The target is the Mrr-like N-terminal domain-containing restriction system protein from Paenibacillus.

Target sequence: MLTKHDLSNFIIECIKQNDGKATVLEVSKYIWSNYEKELRSSGDLFYTWQYVYRWQATELRNKGILKKHDKSRYWELSETYFPNDNLIC

Starting binder, a minibinder of 80 residues: HNKYSAKELKQMVKDMIKDLKKMEESSDDEEMKELIASDIFMLNTLLKRGLVTAKLVKIAKKYFKELYKFYLKKKKEKQQ

Modelled complex:
Amino acid sequence: MLTKHDLSNFIIECIKQNDGKATVLEVSKYIWSNYEKELRSSGDLFYTWQYVYRWQATELRNKGILKKHDKSRYWELSETYFPNDNLIC
Amino acid sequence: HNKYSAKELKQMVKDMIKDLKKMEESSDDEEMKELIASDIFMLNTLLKRGLVTAKLVKIAKKYFKELYKFYLKKKKEKQQ
Repeated sequence: MLTKHDLSNFIIECIKQNDGKATVLEVSKYIWSNYEKELRSSGDLFYTWQYVYRWQATELRNKGILKKHDKSRYWELSETYFPNDNLIC
Repeated sequence: HNKYSAKELKQMVKDMIKDLKKMEESSDDEEMKELIASDIFMLNTLLKRGLVTAKLVKIAKKYFKELYKFYLKKKKEKQQ
């Protein structure tokens, strides 16, 4: 059973797989295609997740995990989060 | 208190998608366009999968109204 906090993790997953940035539409498609089955088993979250994860993105921006962008179509990981990506190089 | 048939619920979703497409065409704000496109994607997906219920329609209408308010706010900001 998924919660809003799982949605926060899925946003980060999507952005990492998308070279550090993703649009809202890309995140929506990612969550649905990878977690539809889990969402269908998550009660009211199945009906609300499309709206709830956008609030989670606001929380991630407030925590400094995502960049605060004005007028950008992209959600991006903040520079303070990138130390973990060094392992690929 | 659900008074709507499955056919009526599906039509309500189709009508919301039509309104969302008009809003998307009228918007000059890239963030707004992405939010609208995401809503269109999910409503179309649920329609195609036969997953439209009265509860879905109620929730979608609530958030459509909130998105429409945000859309109007963005248009007002662009006029300044």

Every structure and effect described here is computed, not measured: each effect is read from how a structure prediction model rates the interface.

Do p.Glu34Asn and p.Leu56Asn together make this binder stickier to the target?

No, much less sticky, by prediction, so the running best is still the starting design. Glu34, on the binder's second helix, pairs with target Arg73, hydrogen-bonds to Thr23 and the backbone of Leu25, and touches Val24. Leu56, on the third helix, rests against target Tyr47. With both asparagines, the model finds no placement it trusts. Asparagine has no charge to offer Arg73 and is more polar than leucine, so either change may contribute; the pair can't say which matters more.

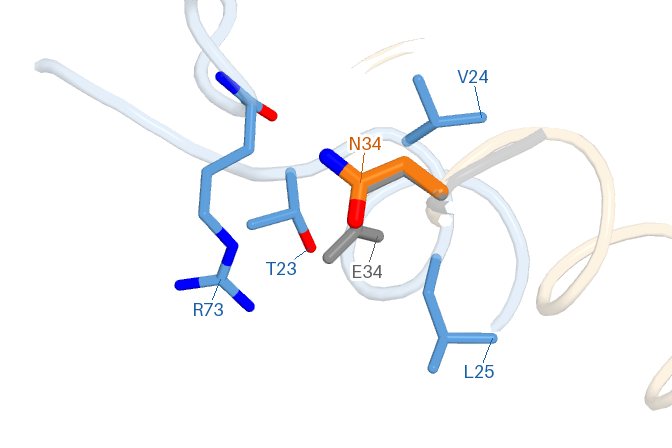
Binder p.Glu34Asn, with the old side chain gray, the new one orange and target residues Thr23, Val24, Leu25 and Arg73 blue, laid onto the earlier design's pose. Each close-up shows one of several predicted models, with close polar atoms joined by dashes; a bond that most other predictions lack is treated as absent in the text.

Can I order p.Met42Tyr without worrying about losing binding?

Yes, binding is predicted to hold steady, and the running best is unchanged. Met42 lies midway along the binder's second helix, against target Trp32, Trp49 and Gln50. Tyrosine keeps all three contacts and adds hydrogen bonds to Trp49 and the backbone of Phe46. Binder Ser38 also gains a bond to target Tyr53, while binder Leu46 lets go of Trp32. An aromatic ring seems to suit this tryptophan-rich patch, though the extra bonds bring no predicted gain.

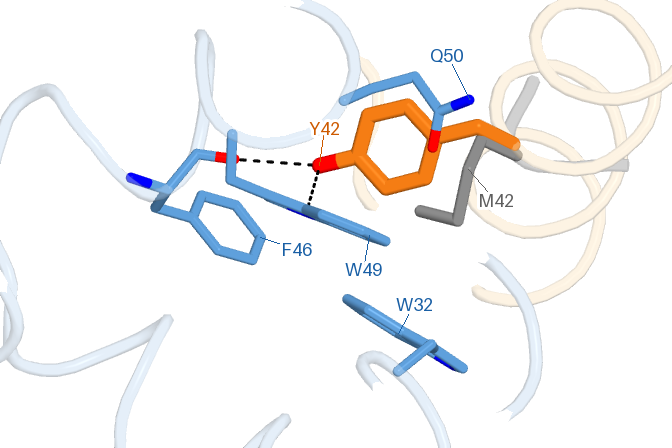
Binder p.Met42Tyr beside target residues Trp32, Phe46, Trp49 and Gln50.

If we swap in the p.Tyr63His variant, does the binder hold onto the target any differently?

Not really; the prediction is about the same as before, and the running best stays put. Tyr63 sits on the third helix and touches target Tyr51. Histidine, also aromatic, touches it too, which probably explains the small effect. The backbone of binder Ser38 loses its hydrogen bond to target Gln50, apparently at little cost.

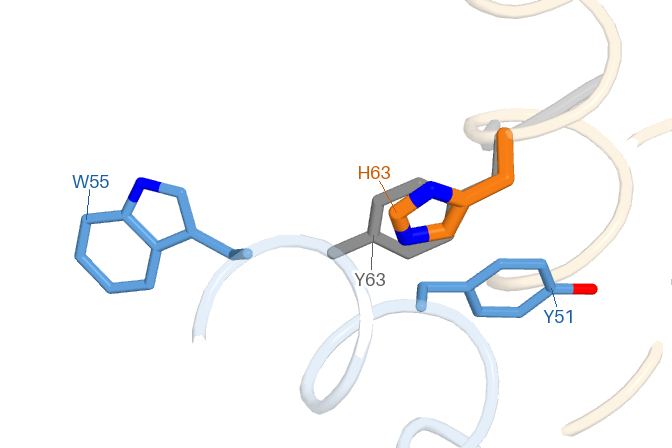
Binder p.Tyr63His beside target residues Tyr51 and Trp55.

If p.Met42Ser and p.Leu46Val were the only differences from the running best, would binding remain the same?

No, it would decrease, and the predicted drop is large; neither substitution is kept. Both positions are on the second helix, where Met42 covers target Trp32, Trp49 and Gln50 and Leu46 also meets Trp32. Serine reaches only Gln50, and valine has no lasting contact. Ser38 loses its bonds to Gln50 as well. Smaller side chains likely leave the tryptophans poorly covered, but the two changes arrive together and can't be weighed separately here.

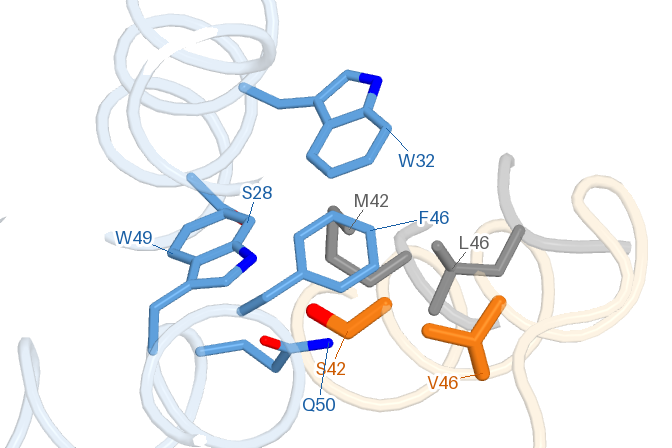
Binder p.Met42Ser and p.Leu46Val beside target residues Ser28, Trp32, Phe46, Trp49 and Gln50.

Suppose p.Met42Gln and p.Thr53Pro were present. Would this binder become a poorer binder of the target?

Yes, a much poorer one, by prediction, and the running best remains as it was. Met42 again gives up its nonpolar side chain over Trp32, Trp49 and Gln50, this time for a polar one. Thr53, in the loop between the second and third helices, has only a slight contact with target Tyr47. The model no longer places the binder with confidence. Polarity at 42 and proline's rigidity at 53 are both possible causes, which this candidate leaves tangled.

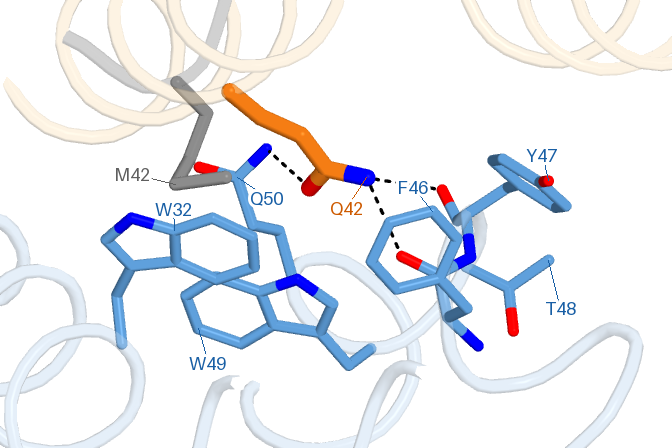
Binder p.Met42Gln beside target residues Trp32, Phe46, Tyr47, Thr48, Trp49 and Gln50.

Does p.Leu46Trp make this binder stickier to the target?

No, about equally sticky, by prediction, and the running best doesn't change. Leu46, on the second helix, rests against target Trp32. The much larger tryptophan leaves that contact and only grazes Tyr47 and Gln50. The contacts don't explain why so little is lost, but they suggest that the leucine's touch on Trp32 is not essential by itself.

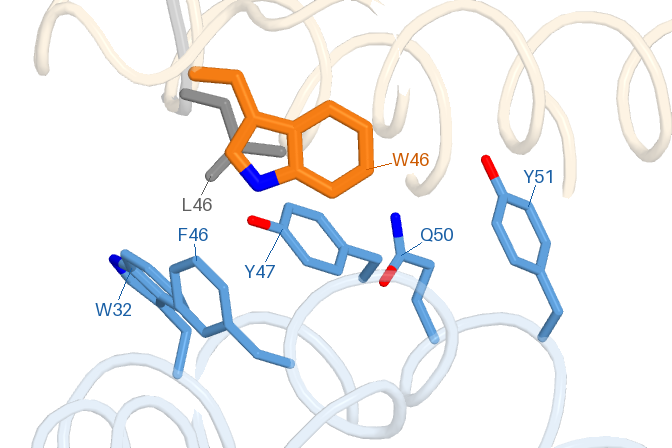
Binder p.Leu46Trp beside target residues Trp32, Phe46, Tyr47, Gln50 and Tyr51.

Can I order p.Phe41Tyr without worrying about losing binding?

Yes, binding should hold steady, according to the prediction; the running best stays the same. Phe41 is on the second helix and lies against target Leu25, Ser28 and Lys29. Tyrosine touches the same three residues. The ring is retained and the added hydroxyl finds no new partner, which fits a result with little change.

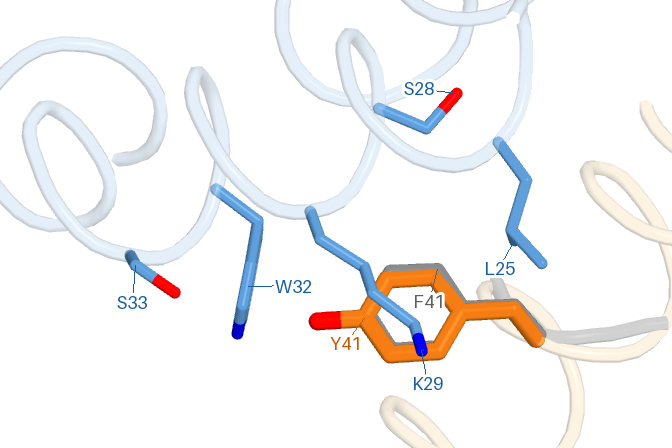
Binder p.Phe41Tyr beside target residues Leu25, Ser28, Lys29, Trp32 and Ser33.

If we swap in the p.Met42Gln variant, does the binder hold onto the target any differently?

Yes, it is predicted to lose some hold, and methionine stays in the running best. Glutamine hydrogen-bonds to target Gln50 and still touches it, but Met42's contacts with Trp32 and Trp49 are gone. Binder Phe41 picks up Trp32, while Glu34 loses Val24. One polar bond probably doesn't repay the lost nonpolar cover. The drop is smaller than when p.Thr53Pro came along, so that proline looks harmful in its own right.

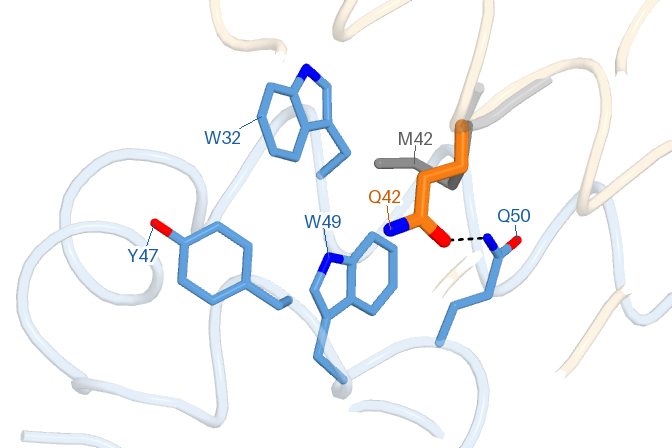
Binder p.Met42Gln, as a single substitution, beside target residues Trp32, Tyr47, Trp49 and Gln50.

If p.Phe41Tyr and p.Met42Ala were the only differences from the running best, would binding remain the same?

No, it would decrease by a wide margin, the model predicts, so neither is carried forward. These neighbors on the second helix cover Leu25, Ser28 and Lys29 from position 41, and Trp32, Trp49 and Gln50 from position 42. With both changed, no trusted placement remains. Since p.Phe41Tyr is nearly neutral alone, suspicion falls on alanine, which is too small to replace methionine's cover, or on the combination.

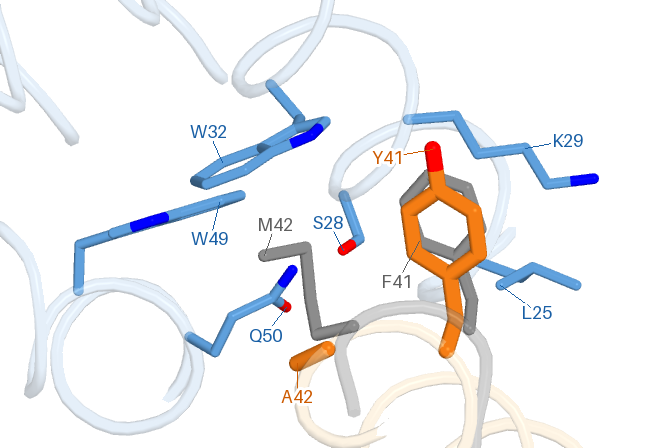
Binder p.Phe41Tyr and p.Met42Ala beside target residues Leu25, Ser28, Lys29, Trp32, Trp49 and Gln50.

Suppose p.Glu31Asp and p.Phe41Ile were present. Would this binder become a poorer binder of the target?

Yes, a far poorer one, by prediction, and the running best is untouched. Glu31, on the second helix, has no lasting target contact in the running best, and aspartate keeps its charge. Phe41 does touch the target, at Leu25, Ser28 and Lys29, and isoleucine removes its ring. The model loses confidence in where the binder sits. Losing the aromatic ring is a plausible cause, but the pair doesn't prove it.

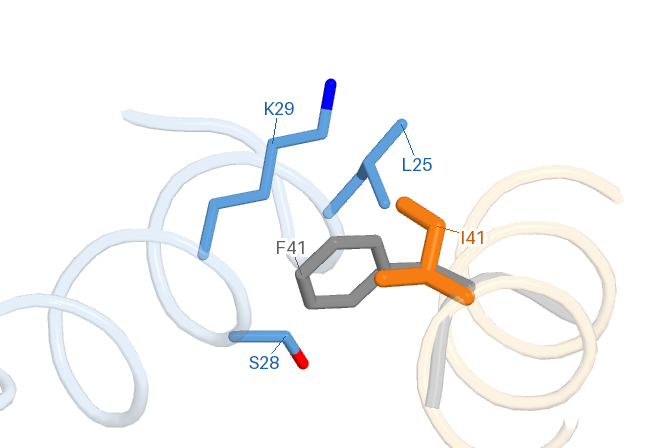
Binder p.Phe41Ile beside target residues Leu25, Ser28 and Lys29, laid onto the earlier design's pose.

Does p.Met42Ile make this binder stickier to the target?

No, about equally sticky, as modelled, and methionine remains in the running best. Isoleucine still covers target Trp49 and Gln50 but gives up Trp32. Around it, binder Glu30 meets Arg73 and Ser38 meets Val24, while Glu34 leaves Val24 and Ser38 loses its hydrogen bonds to Gln50. A bulky nonpolar side chain appears to be enough here, even without every methionine contact.

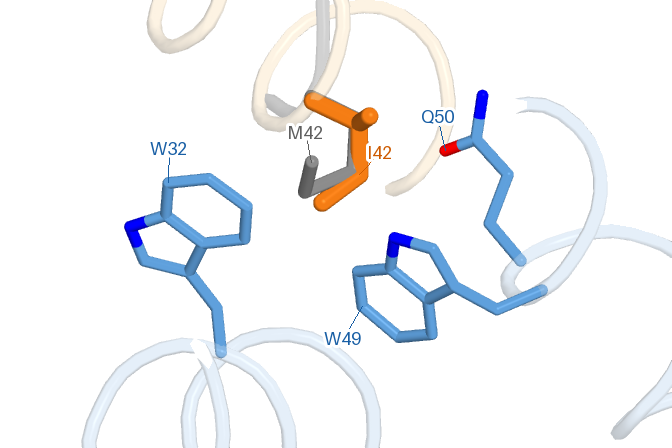
Binder p.Met42Ile beside target residues Trp32, Trp49 and Gln50.

Can I order p.Glu34Lys with p.Phe41Met without worrying about losing binding?

No, binding likely drops, and the predicted loss is large; the running best stays as it is. Glu34 brings negative charge to target Arg73, along with its bonds to Thr23 and Leu25. Lysine reverses that charge and would face arginine with like charge. Phe41, against Leu25, Ser28 and Lys29, loses its ring to methionine. No reliable placement survives. The charge reversal is an obvious suspect, but the methionine may share the blame.

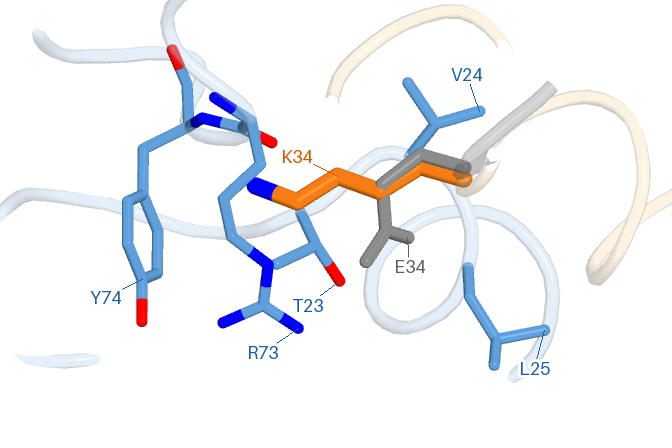
Binder p.Glu34Lys beside target residues Thr23, Val24, Leu25, Arg73 and Tyr74, laid onto the earlier design's pose.

If we swap in the p.Ser38Val variant, does the binder hold onto the target any differently?

Yes, it loses much of its hold, by prediction, and serine stays. Ser38, on the second helix, hydrogen-bonds to target Ser28 and Gln50. Valine rests against Val24 and Leu25 instead, and binder Glu34 stops touching Thr23. Valine's side chain can't hydrogen-bond, so the lost link to Ser28 may matter most: the Gln50 bonds also vanish with p.Met42Ile, at little predicted cost.

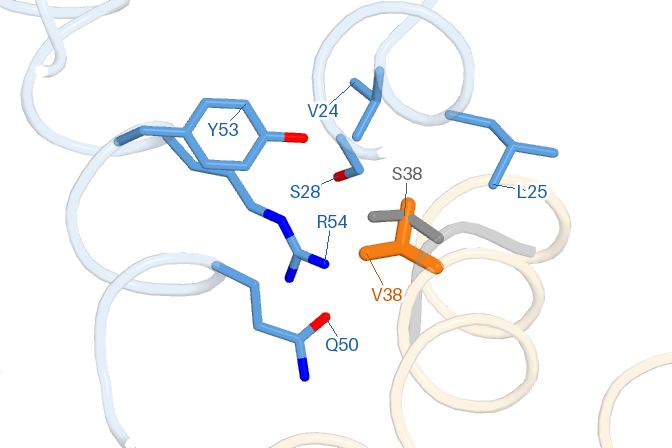
Binder p.Ser38Val beside target residues Val24, Leu25, Ser28, Gln50, Tyr53 and Arg54.

If p.Arg49Ser were the only difference from the running best, would binding remain the same?

No, it would decrease, the model predicts, and arginine is retained. Arg49, near the end of the second helix, pairs with target Glu36 despite sitting close to the like-charged Arg40. Serine makes no lasting contact. Ser38 also loses its bonds to Gln50, and Leu46 its touch on Trp32. The missing positive charge opposite Glu36 is the likeliest reason.

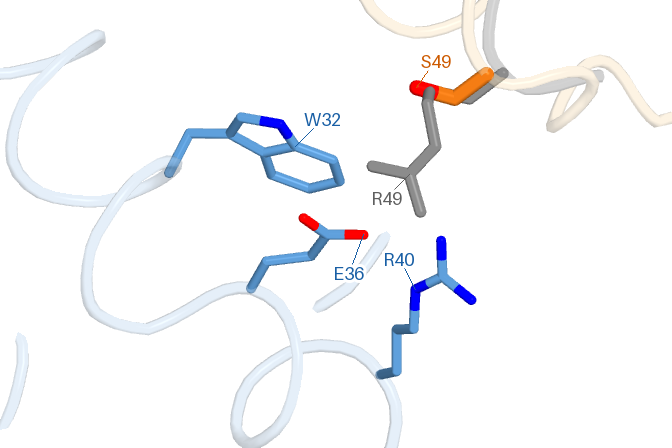
Binder p.Arg49Ser beside target residues Trp32, Glu36 and Arg40.

Suppose p.Asp39Glu and p.Leu51Gln were present. Would this binder become a poorer binder of the target?

No, about as good as before, by prediction, and neither enters the running best. Asp39, on the second helix, pairs with target Arg54; the longer glutamate only grazes Arg54 and Gln50. Leu51, in the loop that follows, touches Trp32 and Arg40; glutamine hydrogen-bonds to Arg40 instead. Binder Phe41 gains Trp32. These gains may offset the weakened charge pair, but the separate effects remain unknown.

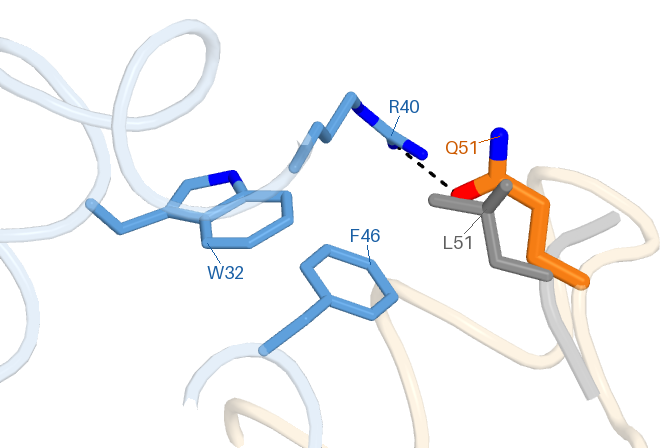
Binder p.Leu51Gln beside target residues Trp32, Arg40 and Phe46.

Does p.Phe41Trp make this binder stickier to the target?

Yes, stickier, by prediction, and this substitution is carried forward into a new running best. Tryptophan keeps phenylalanine's contacts with target Leu25, Ser28 and Lys29 and adds Trp32. Its larger aromatic surface probably helps. Ser38 loses its hydrogen bonds to Gln50, yet the overall prediction still improves.

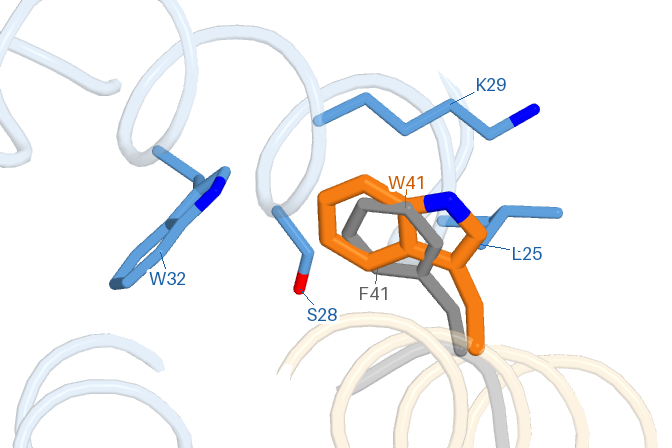
Binder p.Phe41Trp beside target residues Leu25, Ser28, Lys29 and Trp32.

Can I order p.Leu35Ile with p.Leu43Tyr, on top of Trp41, without worrying about losing binding?

Yes, binding should improve, according to the prediction, and both substitutions join Trp41 in the running best. Both lie on the second helix. Isoleucine at 35 keeps leucine's contacts with target Val24 and Arg54. Leu43 has no lasting target contact, whereas tyrosine hydrogen-bonds to Tyr51. Elsewhere, Glu31 pairs with Arg61 and bonds to Trp75, and Glu34 gains a bond to Thr23. Tyrosine's new polar contact may help, but the two changes are not tested apart.

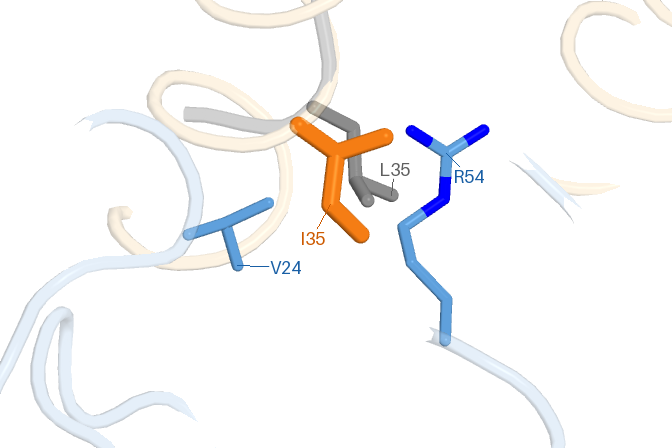
Binder p.Leu35Ile beside target residues Val24 and Arg54.

If we swap in the variant with p.Arg49Lys and p.Tyr63His, does the binder hold onto the target any differently?

Not really; it is predicted to do about as well as before, and the running best keeps Arg49 and Tyr63. Lysine still pairs with target Glu36, still sits near Arg40, and also touches Trp32, though binder Leu51 lets go of Trp32. Histidine again touches Tyr51. Keeping the positive charge at 49 and an aromatic ring at 63 likely accounts for the steady result.

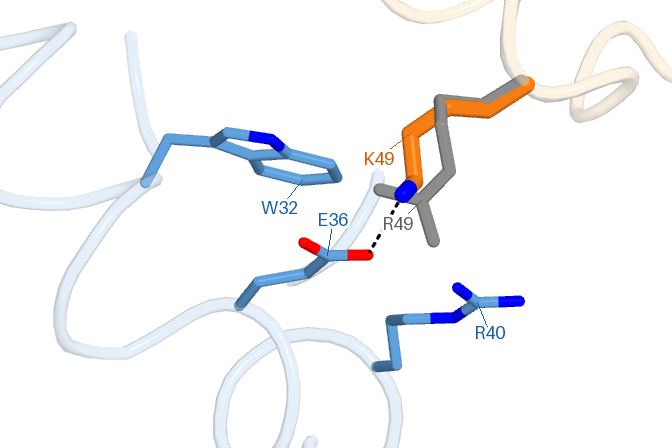
Binder p.Arg49Lys beside target residues Trp32, Glu36 and Arg40.

Which design comes out best overall? It is the starting binder with p.Leu35Ile, p.Phe41Trp and p.Leu43Tyr, predicted to be far better than the start.

Final binder sequence: HNKYSAKELKQMVKDMIKDLKKMEESSDDEEMKEIIASDIWMYNTLLKRGLVTAKLVKIAKKYFKELYKFYLKKKKEKQQ

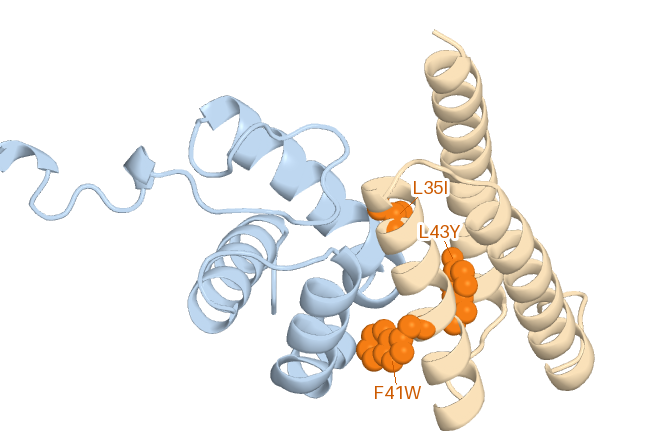
The whole final complex, with the target pale blue, the binder pale orange and the side chains that differ from the start shown as orange spheres.

So what does this target want from a binder? The predictions favor a second helix that sets a broad aromatic side chain at 41 against Leu25, Ser28, Lys29 and Trp32: tryptophan beats phenylalanine, and tyrosine matches it. Isoleucine and methionine there appear only in poor pairs, so the case against them is suggestive. Position 42 favors a bulky nonpolar or aromatic side chain near Trp49 and Gln50; methionine, isoleucine and tyrosine do similarly well, while glutamine is worse.

Small, polar Ser38 is worth keeping for Ser28, and a positive charge at 49 for Glu36. Glu34 suits Thr23 and Arg73, though its replacements are tested only in company. Tyrosine at 43 and isoleucine at 35 are favored as a pair. Position 63 accepts tyrosine or histidine against Tyr51, and position 46 tolerates tryptophan.

What to avoid, on these predictions, is valine at 38, losing the charge at 49, and probably proline at 53. Serine or alanine at 42 and asparagine at 56 also look risky, but each is seen only alongside another substitution.